Engineer: The target is a DUF3224 domain-containing protein from Gammaproteobacteria: MELTGTFEITSWQESVEKELANGTKLSRANVRQSYTGSLSGESELTYQLCYDTSGNADFVGFETISINTPNELEVIVLQHNGCFNNGIATSKFTVVESSHDKTLIGYEGFFRSKENGQADYQIKGPL

The starting design is an 89-residue minibinder: MSLEEKRQELIRQAEALEREVEAARERGAGKEEMSELRAAAQRIIREVREAGFDVGFINIDIGESFNGAQLANIILFELRLLLQALRRQ

The two are predicted to dock like this:
Amino acid sequence: MELTGTFEITSWQESVEKELANGTKLSRANVRQSYTGSLSGESELTYQLCYDTSGNADFVGFETISINTPNELEVIVLQHNGCFNNGIATSKFTVVESSHDKTLIGYEGFFRSKENGQADYQIKGPL
Amino acid sequence: MSLEEKRQELIRQAEALEREVEAARERGAGKEEMSELRAAAQRIIREVREAGFDVGFINIDIGESFNGAQLANIILFELRLLLQALRRQ
Repeated sequence: MELTGTFEITSWQESVEKELANGTKLSRANVRQSYTGSLSGESELTYQLCYDTSGNADFVGFETISINTPNELEVIVLQHNGCFNNGIATSKFTVVESSHDKTLIGYEGFFRSKENGQADYQIKGPL
Repeated sequence: MSLEEKRQELIRQAEALEREVEAARERGAGKEEMSELRAAAQRIIREVREAGFDVGFINIDIGESFNGAQLANIILFELRLLLQALRRQ
């Protein structure tokens, strides 16, 4: 099964937590997002970001997505491993928890941000 | 000026600043120039909020230690989120 669509960032609160002598910065962002497409709902996530001196970053984090279903709210947890290069964010992630449909655990996906501020996502089960 | 005209003017200002930041990044502009460009981006964000547009919550607290390349990417990210919100209105 393949899940596709877009999301938008609706809140981004970030602060630097540590500066290394070489100019590397570690920061933490609390983020909210709104999903449309195969997933319809809202998410909250925390990223830990590592900025290099060229202004690019690597990031990791967990995202909880609350998905509206006909009977009850499904919550899935994604584990992200991504990067931010020249203003474009990408991530490869895995579904690590699901509140009801446990067959989703182990699904893999990615997103890529677009210049219009949205991001495209794709999630599918193991090959 | 009507609300729609104000929205379009703010979009034009943000788009122009985005191009200016991109050009400055390509030139390797330093912290001082990029800090001025960041201040310009923050002024636009304030005007958008004061005009009553809903642009969500964007707050990146970097202090004063970021270099020009780091600032450029942050400014571009802030402006792109701002433009997304304005165009959605």

Where does it sit?

Analyst: A binder strand pairs with the target strand around Trp12 and Glu14, while the following loop and third helix reach target residues including Lys25, Gly55 and Ile9. All structures and outcomes here are computed, not measured.

Engineer: Binder Gln70, in that helix, hydrogen-bonds to the target backbone at Gly23 and Asp52. What does glutamine 70 to methionine do?

Analyst: It gives a predicted loss. Methionine rests against target Lys25, Tyr51 and Gly55, but packing probably cannot replace the amide's hydrogen bonds.

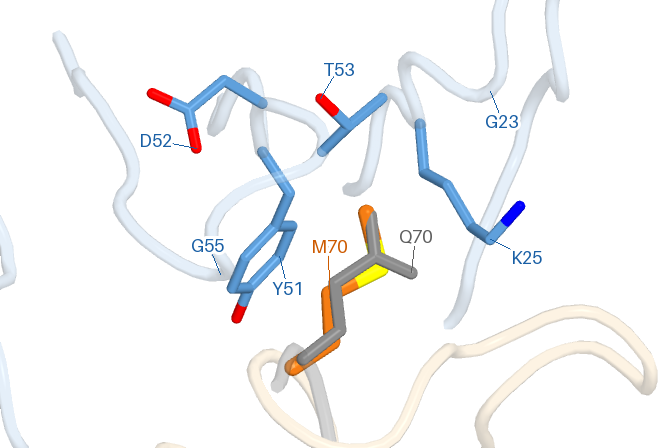
Glutamine 70 to methionine near target Gly23 and Asp52, with the old side chain gray, the new orange and target residues blue. Dashes in these pictures mark polar contacts in a single prediction; the text counts only contacts that most of the models share.

Engineer: Binder Ile60 lies against target Trp12 and Glu14, while binder Gln84 bonds to the target's Ile9 backbone. What about isoleucine 60 to threonine with glutamine 84 to arginine?

Analyst: The pair underperforms in silico. Arginine trades that bond for a salt bridge with target Glu8, and threonine only grazes its neighbors. Either lost contact could be responsible.

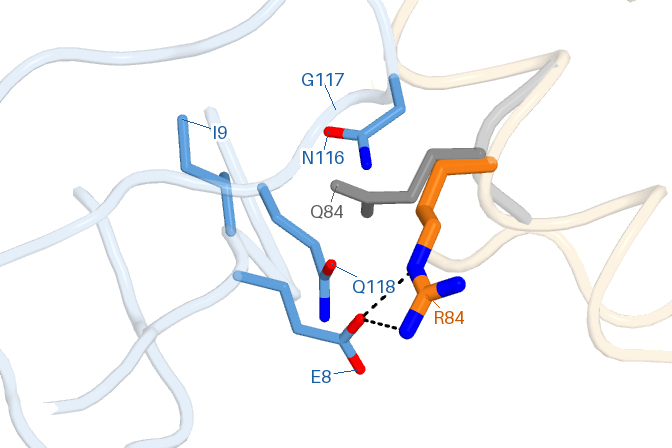
Glutamine 84 to arginine near target Glu8 and Ile9.

Engineer: In the binder strand, Asp61 pairs backbones with target Glu14 and Val16 and touches Ser15. How does aspartate 61 to tyrosine fare?

Analyst: It is a poorer predicted binder. The same contacts persist, so they do not explain why.

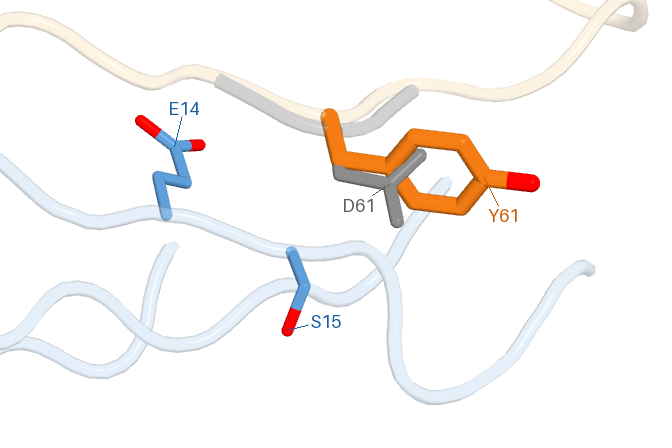
Aspartate 61 to tyrosine beside target Glu14 and Ser15.

Engineer: And aspartate 61 to leucine, plus alanine 69 to valine where the helix meets target Ser54?

Analyst: A large predicted loss, with no reliable placement of the binder. Lost charge or crowding might contribute, but this step cannot separate them.

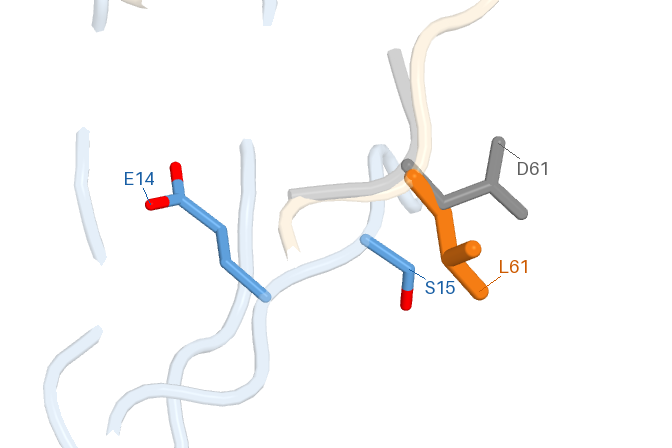
Aspartate 61 to leucine beside target Glu14 and Ser15.

Engineer: The binder's loop residue Gly56 brushes target Thr10. What about glycine 56 to asparagine, with glutamine 70 to arginine replacing that backbone-bonding amide?

Analyst: This underperforms badly in silico, and the complex is uncertain. Arginine may be too long for glutamine's bonds, or the loop may need glycine's flexibility.

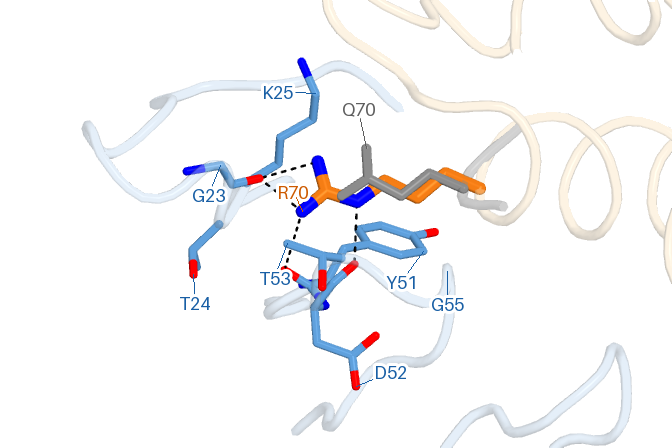
Glutamine 70 to arginine near target Gly23, Lys25 and Asp52.

Engineer: Binder Asn67 bonds from its loop to the backbone of target Thr53. What follows from asparagine 67 to methionine?

Analyst: A far poorer predicted binder, without a dependable pose. Methionine's side chain cannot donate that hydrogen bond, which plausibly anchors the loop.

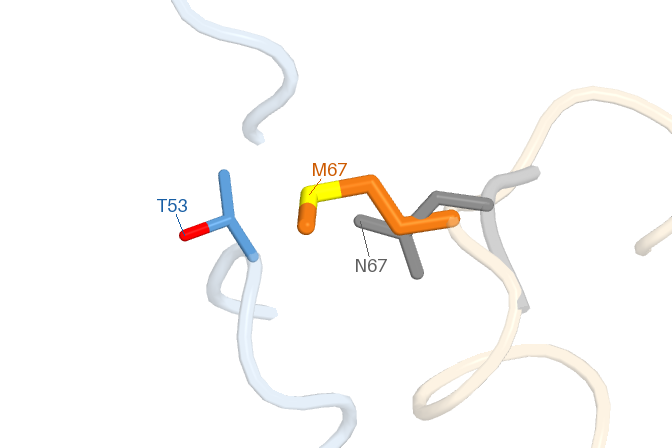
Asparagine 67 to methionine near target Thr53, with the variant overlaid on the earlier design's pose.

Engineer: Back at the strand pairing beside target Ser15, what about aspartate 61 to glutamate?

Analyst: The prediction is essentially unchanged, so the start remains the best design so far. Glutamate still bonds to the target backbone at Glu14 and Val16. Keeping the negative charge may be what counts.

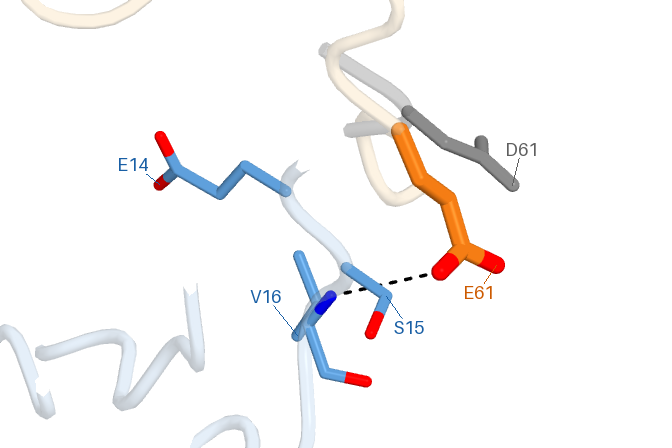
Aspartate 61 to glutamate beside target Glu14, Ser15 and Val16.

Engineer: Binder Asn59 pairs backbones with target Trp12 and Glu14. Suppose asparagine 59 to glycine accompanies glutamine 84 to arginine, beside target Ile9?

Analyst: The predicted loss is large, and no trustworthy pose emerges. Glycine may loosen the strand, although the arginine's own effect is not isolated.

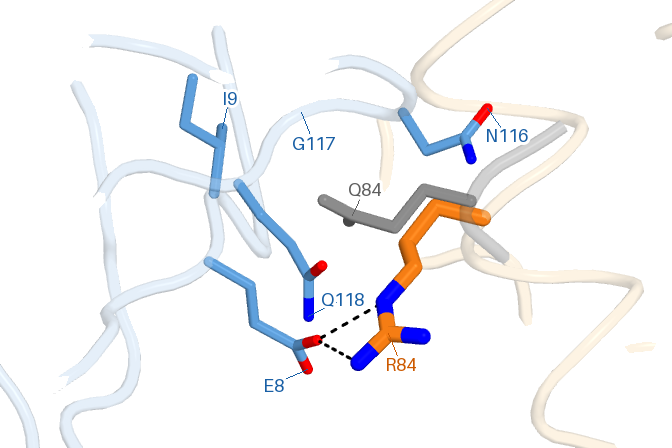
Glutamine 84 to arginine near target Glu8, Ile9 and Gly117.

Engineer: Arg25, in the binder's first helix, only skims target Asn86 and Gly87. What does arginine 25 to asparagine do?

Analyst: It brings a predicted gain and becomes the best design so far. The new asparagine hardly reaches the target, but binder Asn73 gains backbone bonds at target Phe84 and Asn86 and touches Asn85. Removing the long arginine may let that region settle against the third helix.

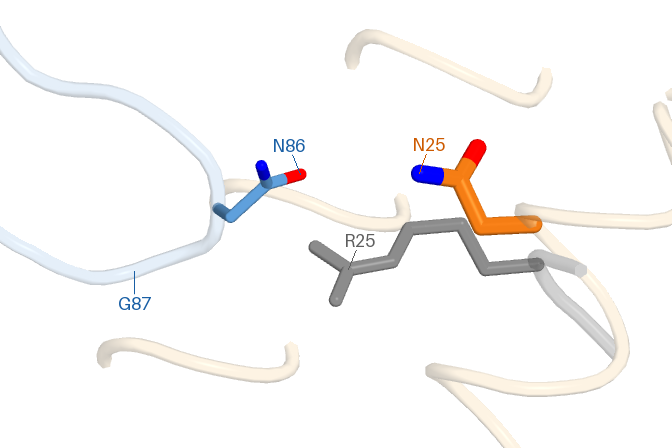
Arginine 25 to asparagine near target Asn86 and Gly87.

Engineer: Building on that, take isoleucine 60 to methionine, against target Trp12 and Glu14, with serine 65 to threonine, where the loop bonds to target Glu19 and Lys25.

Analyst: They come out about level in silico, and neither is kept. Those contacts survive, suggesting that a sizable hydrophobic side chain and a small hydroxyl one still fill their roles.

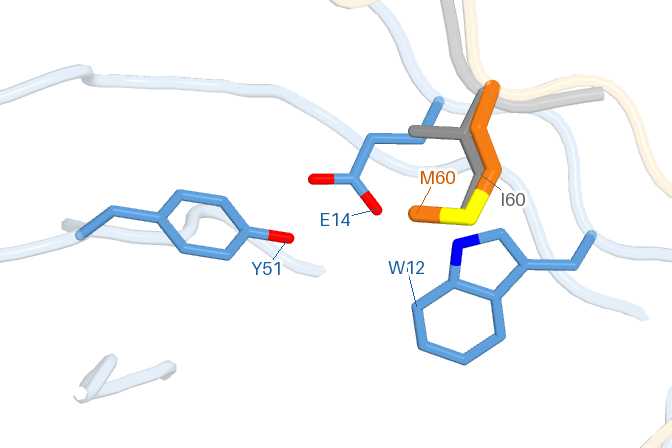
Isoleucine 60 to methionine near target Trp12, Glu14 and Tyr51.

Engineer: Binder Phe57 pairs with target Trp12 and leans on Ser11 and Gln13, while binder Arg87 grazes target Glu115 and Asn116. What about phenylalanine 57 to serine with arginine 87 to lysine?

Analyst: This outperforms the best design so far in silico, and both edits carry forward. Serine adds backbone pairing with target Thr10 and bonds to Gln13, which binder Asn59 now also reaches. Lysine makes no lasting contact. The extended polar network is the likelier cause, though neither edit appears alone.

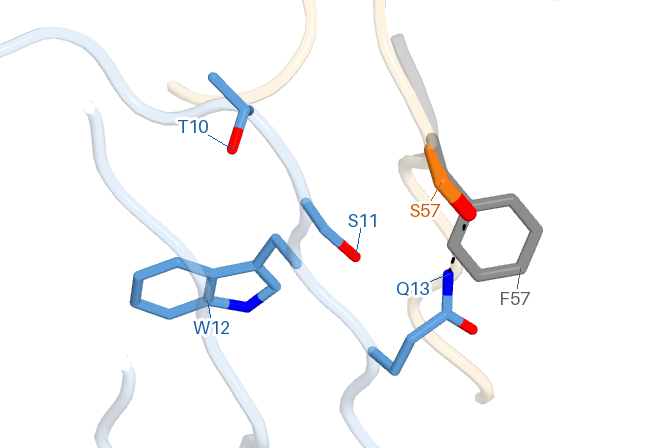
Phenylalanine 57 to serine along target Thr10 through Gln13.

Engineer: What about aspartate 61 to valine, at the pairing with target Glu14 and Val16?

Analyst: That is a poorer predicted binder. Pairing with target Glu14 stays, but the Val16 bond goes. Since only glutamate holds level here, the position seems to prefer an acid.

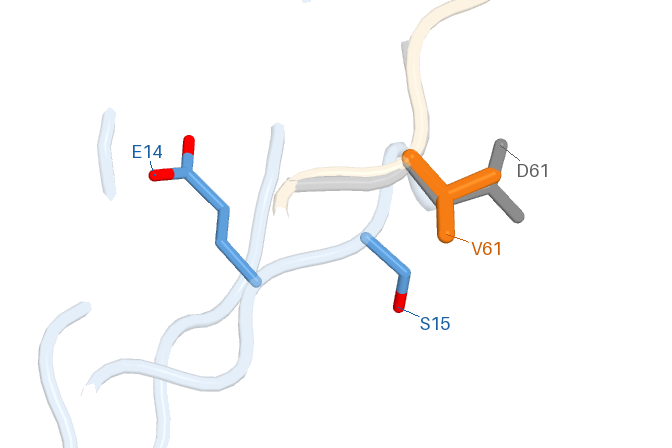
Aspartate 61 to valine beside target Glu14 and Ser15.

Engineer: Binder Asn73 now bonds to the target backbone at Gly55, Phe84, Asn86 and Gly87. What if asparagine 73 to glutamate joins serine 57 to phenylalanine, beside target Thr10 and Gln13?

Analyst: A large predicted loss follows. Glutamate merely rests on target Gly55 and Phe84, and phenylalanine gives up the bonds to target Thr10 and Gln13. Both may matter; a carboxylate cannot donate hydrogen bonds to backbone carbonyls.

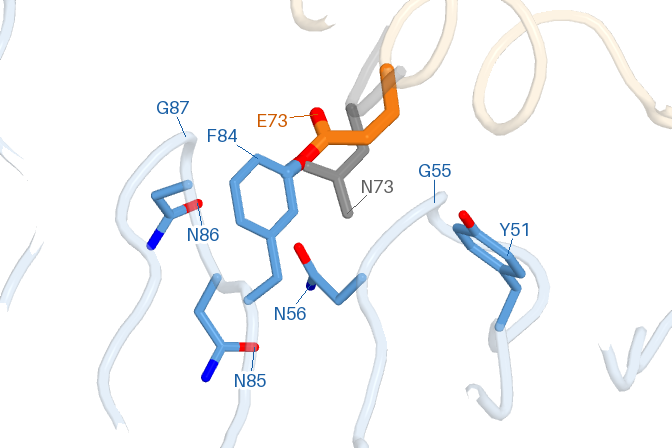
Asparagine 73 to glutamate among target Gly55, Phe84 and Asn86.

Engineer: Binder Ser65 bonds through its backbone to target Lys25, and binder Leu81 touches target Ile9. How do serine 65 to valine and leucine 81 to methionine fare?

Analyst: They underperform in silico. Methionine keeps its contact, but valine disengages, and binder Phe66 loses target Val16, Lys25 and Tyr51. A rearranged loop is a plausible, unisolated cause.

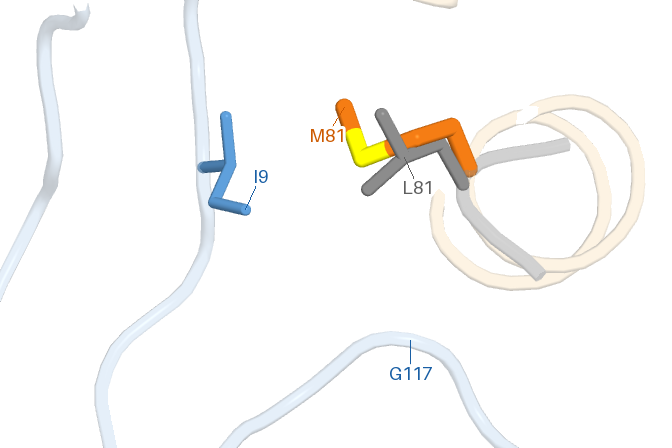
Leucine 81 to methionine near target Ile9 and Gly117.

Engineer: What about phenylalanine 66 to tyrosine, on that same patch, with asparagine 73 to isoleucine at the backbone bonds around target Phe84?

Analyst: The result is a much poorer predicted binder. Tyrosine only brushes target Lys25, while isoleucine meets target Gly55 and Phe84 without hydrogen bonds. Lost packing and lost bonds could each contribute.

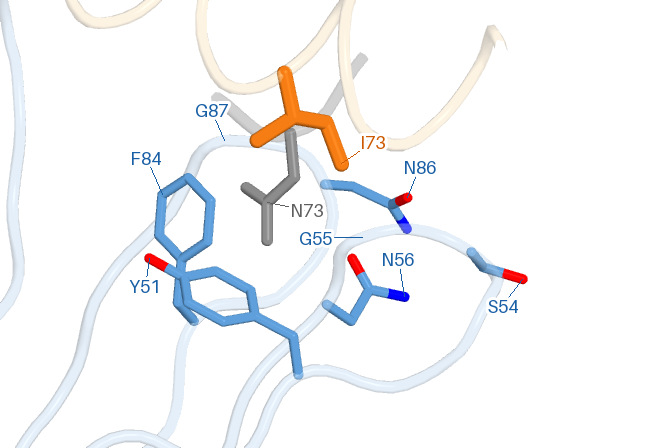
Asparagine 73 to isoleucine among target Gly55, Phe84 and Asn86.

Engineer: Binder Gln70 still bonds to target Gly23 and Asp52 and lies against Tyr51 and Gly55. And glutamine 70 to valine?

Analyst: It gives a large predicted loss, leaving the binder's position unresolved. With methionine and arginine also in losing designs, glutamine's reach and amide both appear important.

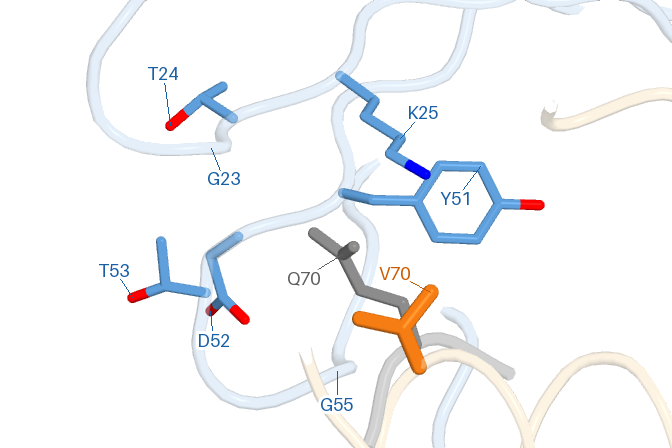
Glutamine 70 to valine near target Gly23, Tyr51 and Asp52.

Engineer: Which design is best overall?

Analyst: The one carrying arginine 25 to asparagine, phenylalanine 57 to serine and arginine 87 to lysine. It is a far better predicted binder than the start, with a confidently modelled interface: MSLEEKRQELIRQAEALEREVEAANERGAGKEEMSELRAAAQRIIREVREAGFDVGSINIDIGESFNGAQLANIILFELRLLLQALKRQ

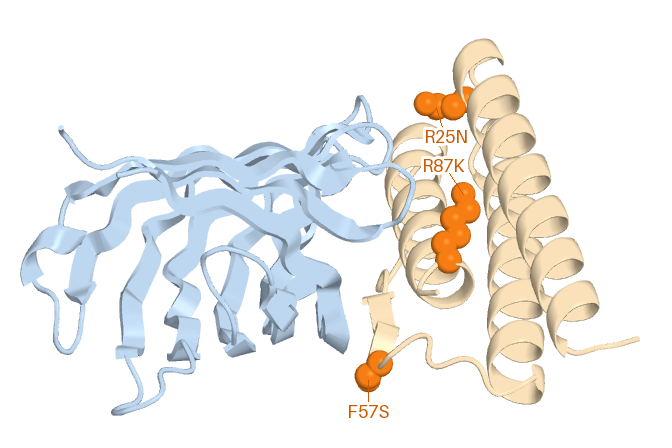
The final complex, with the target pale blue, the binder pale orange and side chains that differ from the start as orange spheres.

Engineer: So what does this target want from a binder?

Analyst: The predictions favor hydrogen bonds to its backbone. Binder Ser57, Asn59 and Asp61 supply strand pairing, apparently best with a small polar residue at 57 and an acid at 61. Binder Asn67, Gln70, Asn73 and Gln84 add side-chain amides, with the clearest evidence at 67 and 70.

Around them, the favored design sets hydrophobic Ile60 and Phe77 on target Trp12, binder Phe66 on target Val16 and Tyr51, and binder Leu81 on target Ile9. Binder Arg80 reaches the target backbone at Asn86 and Gly87, and binder Arg88 forms a salt bridge with target Glu8.

The predictions also prefer asparagine to arginine at binder position 25. They argue against hydrophobic replacements at 61, 67 and 70 and, less certainly because those edits come in pairs, against replacing Asn73, putting glycine in the strand or disturbing the loop at 65 and 66.